# Designing a minibinder against GldH

The target is the gliding motility lipoprotein GldH from Portibacter.

Target sequence: MRKWIGFSLLVFLIACNNDVYYKQSYAIPSSGWEYDTPATFEFNVDDLETYFDLILDVDHSIDYVYENTYVKIHTTFPSGEKITDQVSLQLADDLDQWEGKCSGTNCTVSILLQNRVFFKEAGKHIIEIEQFNRVEPLMGINSLELKIVNAEK

Starting binder: EKQEPPWAKDFREFYEELKENESEELAELFLKFYKEFKKGFLPLDDPAYILFLKEFKAFRERKRAERKQ

The predicted pose of the binder on its target:
Amino acid sequence: MRKWIGFSLLVFLIACNNDVYYKQSYAIPSSGWEYDTPATFEFNVDDLETYFDLILDVDHSIDYVYENTYVKIHTTFPSGEKITDQVSLQLADDLDQWEGKCSGTNCTVSILLQNRVFFKEAGKHIIEIEQFNRVEPLMGINSLELKIVNAEK
Amino acid sequence: EKQEPPWAKDFREFYEELKENESEELAELFLKFYKEFKKGFLPLDDPAYILFLKEFKAFRERKRAERKQ
Repeated sequence: MRKWIGFSLLVFLIACNNDVYYKQSYAIPSSGWEYDTPATFEFNVDDLETYFDLILDVDHSIDYVYENTYVKIHTTFPSGEKITDQVSLQLADDLDQWEGKCSGTNCTVSILLQNRVFFKEAGKHIIEIEQFNRVEPLMGINSLELKIVNAEK
Repeated sequence: EKQEPPWAKDFREFYEELKENESEELAELFLKFYKEFKKGFLPLDDPAYILFLKEFKAFRERKRAERKQ
């Protein structure tokens, strides 16, 4: 008579560990996004050893009239050093489909700004995102959310 | 599941209307301008592009009014 030893799978309830280091949303006025009102994000860094992803969530109207949004991203480091990058935020693909997840009158798309990076300075960082389109005000961008998440898994 | 922007659907209908009622040559020219339009670039001083902008806008206004009846 064979004794069966049942394989007992111990299922740990893995709580979703929220690996979000920073998250803040910036609302764009319904009157439109003007050149001189950048979306501003401030955060303090005390960890120089973890890999992070920097993610920008763009919430836009389903009626937004372009496939993209051009922005300048200004980063001010704790030392006072400032850098500027120009980025095209792609909102629709080459097949004229929204990249984001659409619900009702809005779509939200997640755009990876930086992949697996270390912070080099501890202290306060400021990220300012200004629209850089040839249209003012820019209509149809509802909000930006900057997320900094642990990329180590 | 991706969703299509309203301007994409509107342009497809506009393009087919141009092909049927005007010419394939005009429809193809406006297709070229549409690809530039959706990138958010330009004003061009090209009279043909200005005509495209006016006619496409008029078409979209008409379609919007029809949907609201």

All structures and binding outcomes here are computed, and none has been measured.

## Design 1

Would Lys39Pro, in the binder's second helix, improve predicted binding over the parent sequence (the best so far, here the starting binder)?

Prediction: No, a setback. Neither version docks convincingly, so contacts cannot explain the drop. Proline lacks a backbone NH and may disturb the helix.

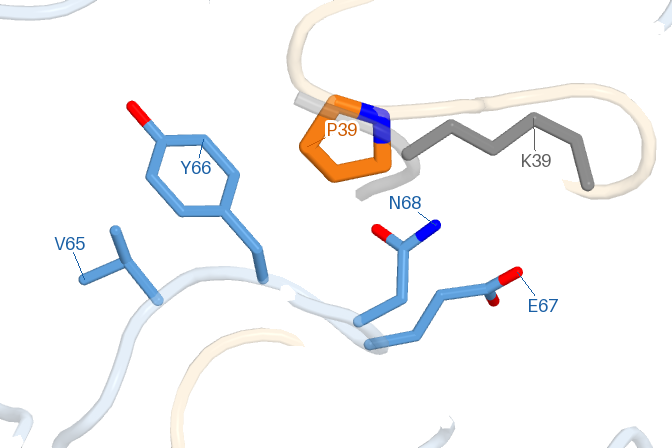
Lys39Pro near target Val65, Tyr66, Glu67 and Asn68, with the old side chain gray, the new one orange and target residues blue. These views use one predicted model apiece and draw its polar contacts as dashes; some don't hold up in repeat predictions, and the text doesn't count them.

## Design 2

Is a binder with the loop swaps Gly40Glu and Pro43His expected to bind better or worse than the parent sequence?

Prediction: Worse. The binder still has no reliable placement. Glycine and proline often shape turns, so losing either might unsettle this loop.

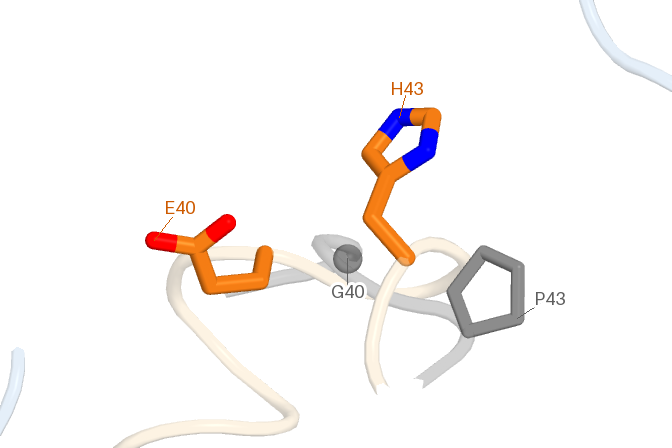
Gly40Glu and Pro43His, with the old binder laid onto the new pose and no target residue close enough to draw.

## Design 3

Is Glu4Leu, in the binder's N-terminal loop, predicted to improve on the parent sequence?

Prediction: No, a step backward. A hydrophobic side chain replaces an acid, but with docking uncertain before and after, the cause is unclear.

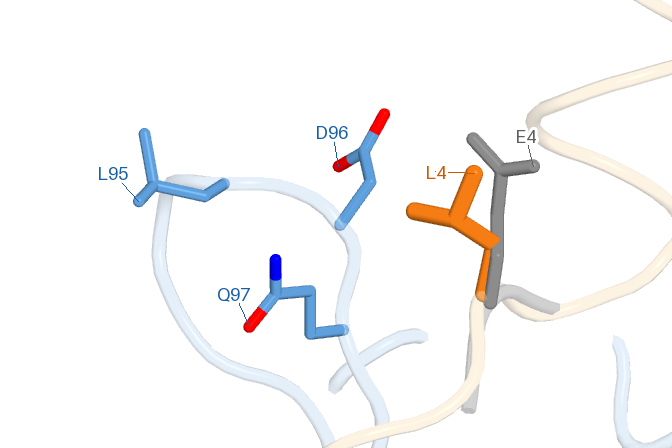
Glu4Leu near target Leu95, Asp96 and Gln97.

## Design 4

Is Leu31Lys, in the binder's second helix, a gain-of-affinity swap in the model?

Prediction: No, affinity is about unchanged. Adding a positive charge here leaves the binding mode unresolved. The starting binder remains the parent sequence.

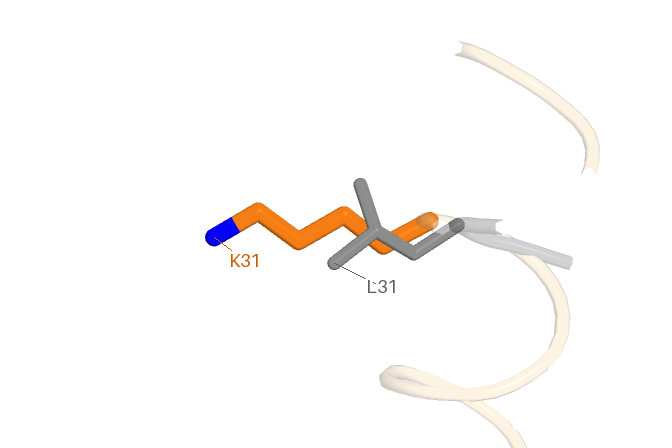
Leu31Lys, with no target residue close enough to draw.

## Design 5

Is modelled binding enhanced by Glu22Lys, in the binder's first helix, together with Phe41His, in a loop?

Prediction: Yes, enhanced. The binder now settles into a credible pose. Its Lys22 has no lasting contact with the target, and His41 only grazes Tyr70 on a target strand. Histidine offers hydrogen bonding that phenylalanine cannot, but such sparse contacts do not reveal which swap helps. Both are carried forward.

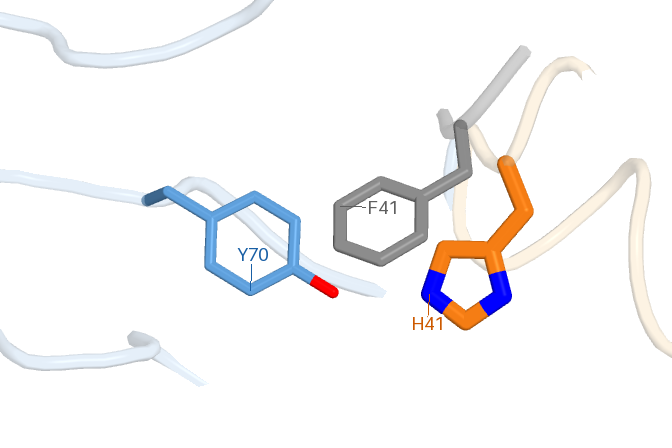
Phe41His near target Tyr70.

## Design 6

Does Trp7Ala, in the binder's first helix, improve predicted recognition of the target?

Prediction: Yes, recognition improves. Binder Trp7 hydrogen-bonds to the backbone of target Tyr64 and lies against Val65, Tyr66, Glu67 and Trp98. Ala7 touches only Val65, and binder Tyr34 also loses its hydrogen bond to target Asp96.

In exchange, binder Pro6 meets target Ile62, and binder Phe37 rests on Val65 and Tyr66. Removing the large ring probably lets its neighbors seat against this target loop. Ala7 joins the parent sequence.

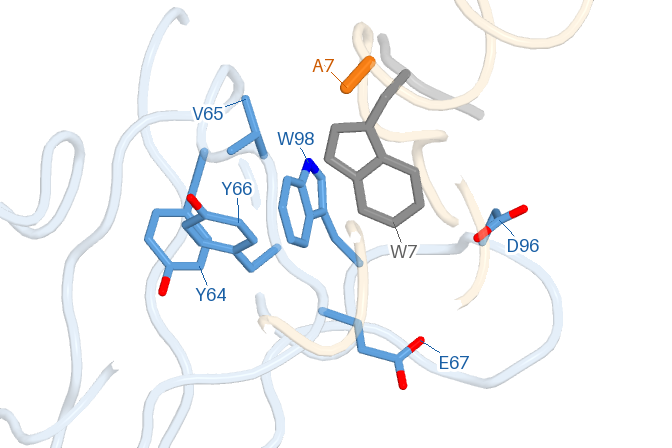
Trp7Ala near target Tyr64, Val65, Tyr66, Glu67, Asp96 and Trp98.

## Design 7

Would replacing the parent sequence with its Ala7Tyr variant improve computed binding?

Prediction: No, a large setback. Binder Ala7 fits against target Val65, whereas with Tyr7 the complex has no dependable pose. Crowding is plausible, though size cannot be the whole explanation, since the larger tryptophan does allow docking.

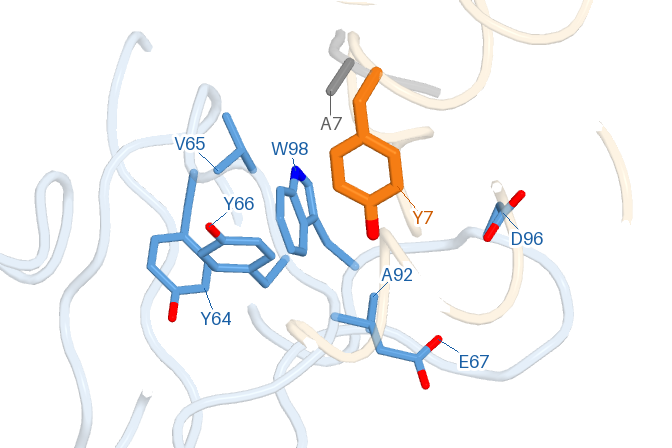
Ala7Tyr near target Tyr64, Val65, Tyr66, Glu67, Ala92, Asp96 and Trp98.

## Design 8

With Glu4Gln in its N-terminal loop and Phe37Met in its second helix, is the binder expected to bind better or worse?

Prediction: Much worse. The variant no longer docks reliably. In the parent sequence, Glu4 merely brushes target Asp96, Gln97 and Trp98, while Phe37 sits on Val65 and Tyr66. Losing that flat aromatic surface is the likelier cause, but neither swap is tested alone.

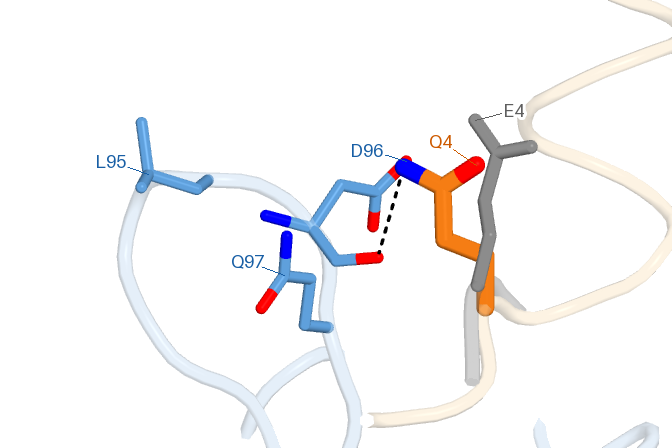
Glu4Gln near target Leu95, Asp96 and Gln97.

## Design 9

Is Pro5Gln, in the binder's N-terminal loop, predicted to be an improvement?

Prediction: Yes, an improvement. Binder Pro5 lies against target Asp96 and Trp98. Gln5 keeps the Trp98 contact, adds Ala92 and hydrogen-bonds to the backbone of Tyr66. Its own backbone pairs with that of Asp96, and the backbone of binder Glu4 bonds to target Gln97.

Glutamine supplies a backbone NH and a longer reach, which probably help this segment lie along the target loop. Gln5 is carried forward.

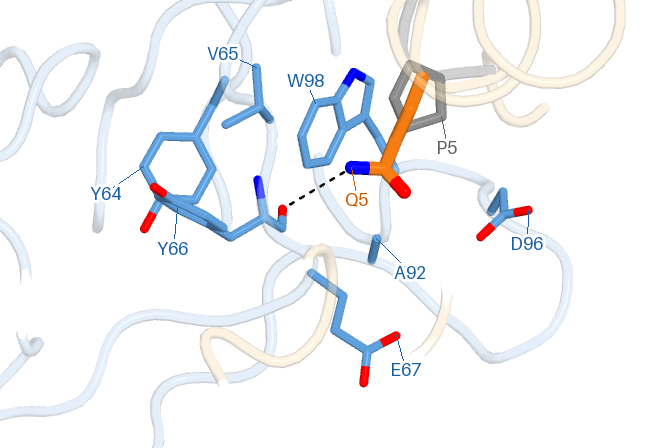
Pro5Gln near target Tyr64, Val65, Tyr66, Glu67, Ala92, Asp96 and Trp98.

## Design 10

Does Lys2Phe, near the binder's N-terminus, raise computed affinity?

Prediction: No, it reduces affinity. Binder Lys2 forms salt bridges with target Asp93 and Glu99 and leans on Gln97. Phe2 keeps only a faint touch on Gln97. This acidic patch appears to favor a positive charge over a hydrophobic ring.

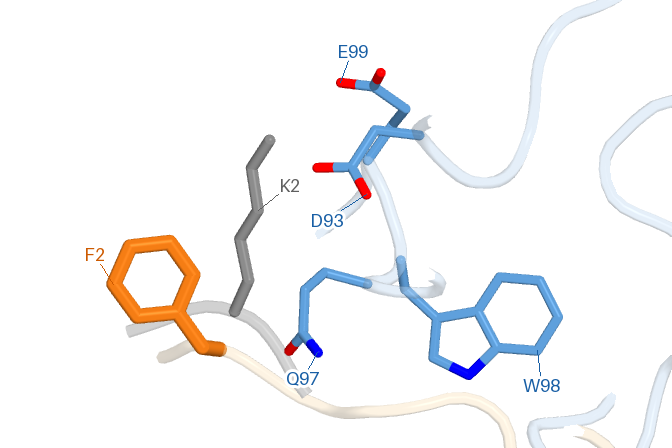
Lys2Phe near target Asp93, Gln97, Trp98 and Glu99.

## Design 11

Do Ala8Asn and Phe37Tyr, in the binder's first and second helices respectively, enhance predicted binding?

Prediction: No, it is greatly diminished. Binder Ala8 sits against target Asp96, and Phe37 against Val65 and Tyr66; the variant has no trustworthy pose. Both swaps add bulk and polarity at close contacts, and asparagine suits helices less well than alanine. Either could be responsible.

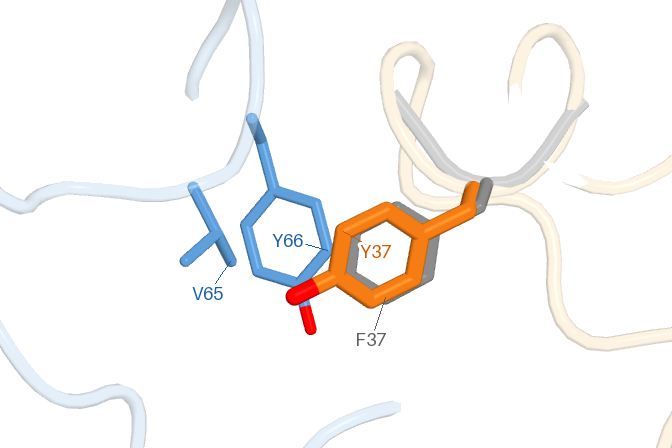
Phe37Tyr near target Val65 and Tyr66, with the variant laid onto the earlier design's pose.

## Design 12

Do Glu4Leu and Gln5Met, both in the binder's N-terminal loop, improve modelled recognition?

Prediction: Yes, recognition improves. Binder Leu4 rests on target Asp96, replacing Glu4's backbone hydrogen bond to Gln97. Met5 gives up glutamine's hydrogen bond to Tyr66 but nestles among Tyr66, Ala92, Asp96 and Trp98, keeping the backbone pairing with Asp96. Binder Arg12 gains a salt bridge with target Asp96 and a hydrogen bond to the Leu95 backbone.

Methionine plausibly suits these largely hydrophobic surroundings, and removing an acid near Asp96 may ease repulsion. The credit cannot be divided, especially as Glu4Leu alone scores worse in the starting binder. Both swaps enter the parent sequence.

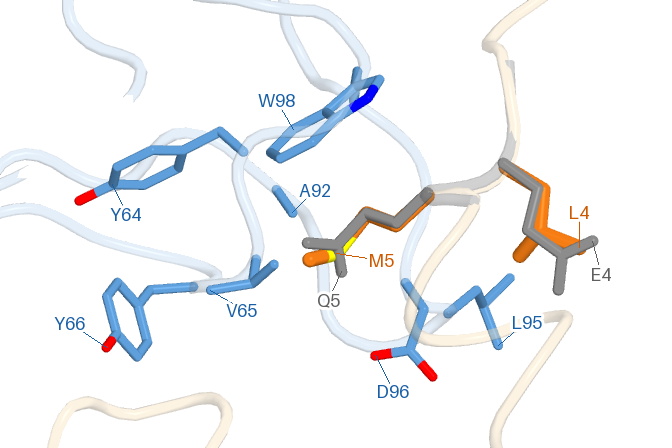
Glu4Leu and Gln5Met near target Tyr64, Val65, Tyr66, Ala92, Leu95, Asp96 and Trp98.

## Design 13

Would Glu61Ala, in the binder's third helix, improve predicted binding?

Prediction: No, it is a lateral change. Neither side chain holds a contact with the target, which likely explains the indifference. The parent sequence keeps Glu61.

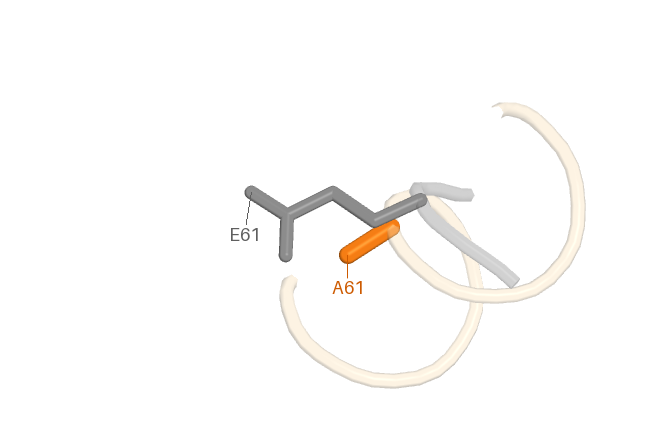
Glu61Ala, with no target residue close enough to draw.

## Design 14

Should a binder with Pro6Phe and Ala7Trp, at the start of its first helix, be expected to bind better or worse?

Prediction: Much worse. Binder Phe6 contacts target Asp63 instead of Pro6's partner, Ile62. Trp7 touches Val65, as alanine does, without regaining its earlier broad contacts. Binder Lys38 picks up a contact with target Glu67, which does not compensate. The added bulk may hinder seating, consistent with design 6, though the phenylalanine's share is unknown.

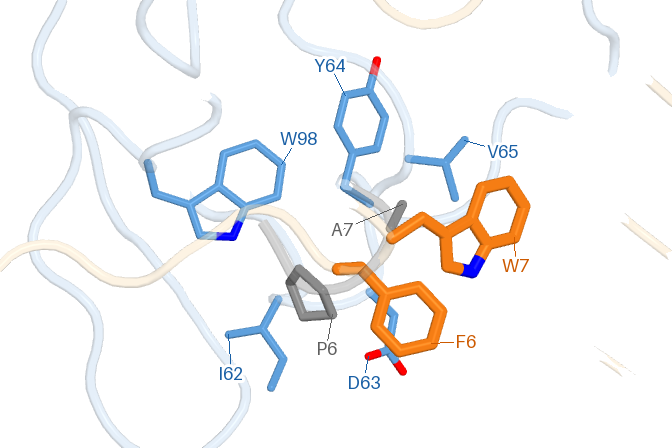
Pro6Phe and Ala7Trp near target Ile62, Asp63, Tyr64, Val65 and Trp98.

## Design 15

Is Met5Leu, in the binder's N-terminal loop, predicted to improve on the parent sequence?

Prediction: No, a long step backward. Binder Leu5 retains target Ala92, Trp98 and Asp96, backbone pairing included, and adds Gln97, but loses Tyr66. Binder Arg12 also loses its hydrogen bond to target Leu95.

Shape seems to matter beyond hydrophobicity. Unbranched glutamine and methionine both reach Tyr66, while proline and the shorter, branched leucine do not.

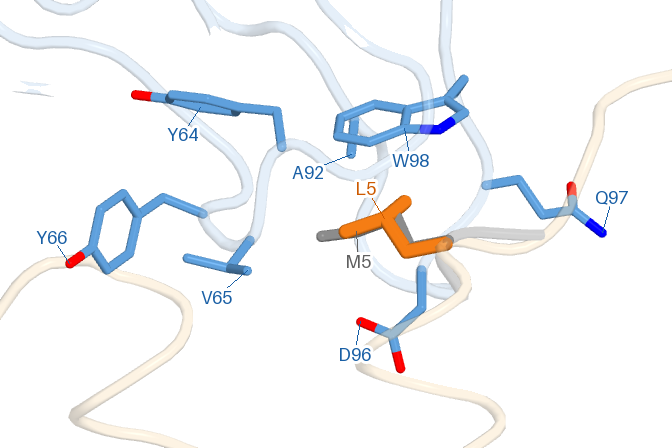
Met5Leu near target Tyr64, Val65, Tyr66, Ala92, Asp96, Gln97 and Trp98.

## Design 16

Do Ala7Glu and Arg12Met, both in the binder's first helix, bring a computed gain in affinity?

Prediction: No, they sharply reduce it. Binder Glu7 still touches target Val65, but Met12 makes no stable contact, forfeiting arginine's bonds to Asp96 and Leu95. Binder Leu42 also leaves target Arg134. Losing the salt bridge and bringing an acid to an already acidic surface could each contribute.

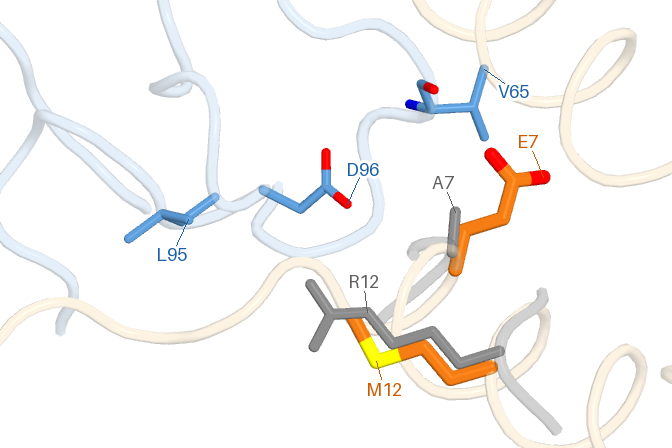
Ala7Glu and Arg12Met near target Val65, Leu95 and Asp96.

## Design 17

Is predicted binding enhanced by the binder loop swaps Leu4Lys and His41Met?

Prediction: No, diminished. Binder Lys4 keeps leucine's contact with target Asp96 and hydrogen-bonds to the Leu95 backbone, but binder Arg12 loses its hold on both residues. The lysine may be competing with it. Meanwhile His41, which hydrogen-bonds to target Tyr70 in the parent sequence, gives way to a methionine with no persistent contact. Either loss could account for the drop.

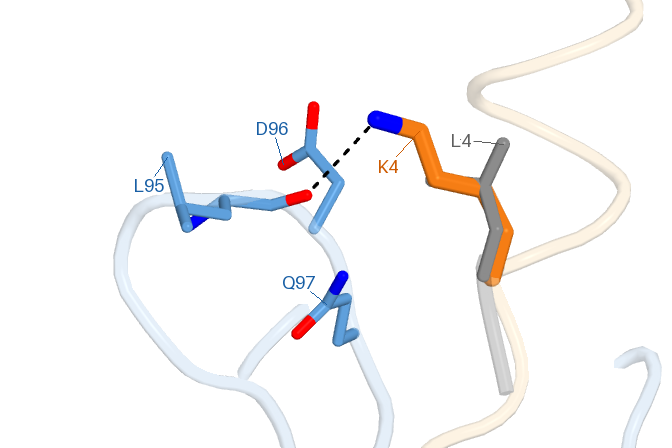
Leu4Lys near target Leu95, Asp96 and Gln97.

## Design 18

Do Ala7Val and Lys39Ser, in the binder's first and second helices respectively, improve computed recognition?

Prediction: No, recognition worsens. Binder Val7 keeps the contact with target Val65. Ser39 preserves the backbone hydrogen bond to target Tyr70 but loses lysine's contact with Glu67, and binder Gln3 comes away from target Ile62. Branched valine may nudge the helix, or the long, positive lysine may be missed beside Glu67; this pairing cannot distinguish them.

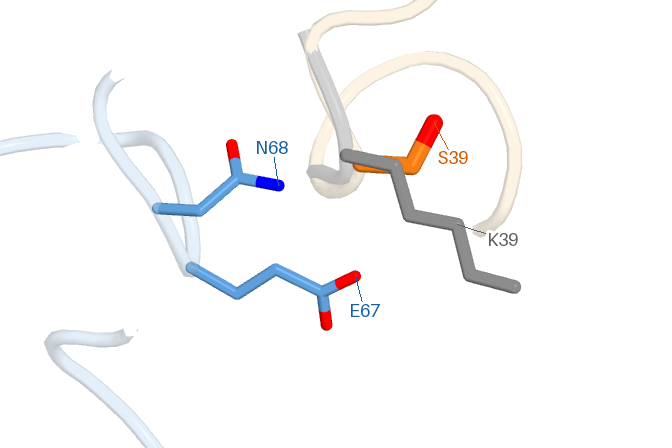
Lys39Ser near target Glu67 and Asn68.

## The best design

Design 12 is the best overall, with a confidently modelled interface and far better predicted binding than the start. It differs from the starting binder by Glu4Leu, Pro5Met, Trp7Ala, Glu22Lys and Phe41His.

Final sequence: EKQLMPAAKDFREFYEELKENKSEELAELFLKFYKEFKKGHLPLDDPAYILFLKEFKAFRERKRAERKQ

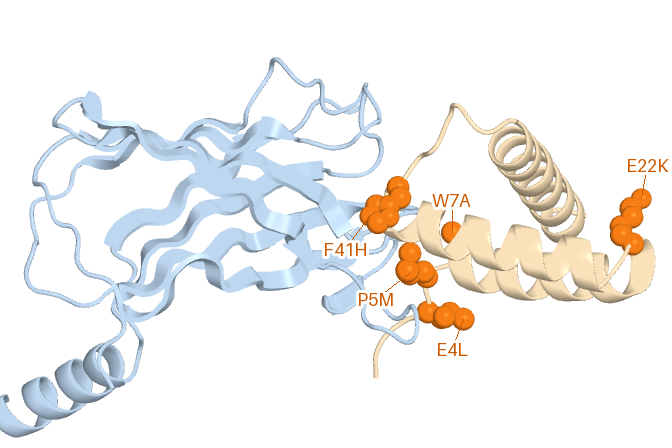
The whole final complex, with the target pale blue, the binder pale orange and side chains that differ from the start as orange spheres.

## What this target wants

The predictions favor a binder whose N-terminal segment follows the target's loops, with backbone hydrogen bonds from Gln3 to target Trp98 and from Met5 to target Asp96. Binder position 5 does best with a long, unbranched, hydrophobic side chain reaching target Tyr66, Ala92 and Trp98. Position 7 does best as a small alanine against target Val65, and position 2 as a positive residue beside target Asp93 and Glu99.

Other preferences rest on paired swaps or modelled contacts alone, so they are less certain. Binder Arg12 and Lys38 offer positive charge to target Asp96, which Leu4 and Ala8 also flank. Binder Pro6 and Phe37 provide nonpolar surfaces for target Ile62 and for Val65 and Tyr66, respectively. Farther along, binder Lys39 lies against target Glu67, His41 hydrogen-bonds to Tyr70, and Leu42 touches Arg134.

The predictions argue against aromatic bulk at binder position 7, proline or leucine at 5, and loss of the charge at 2. More tentatively, they discourage replacing Phe37, Arg12 or His41, enlarging positions 6 and 8, or placing a lysine at 4, where it may displace Arg12.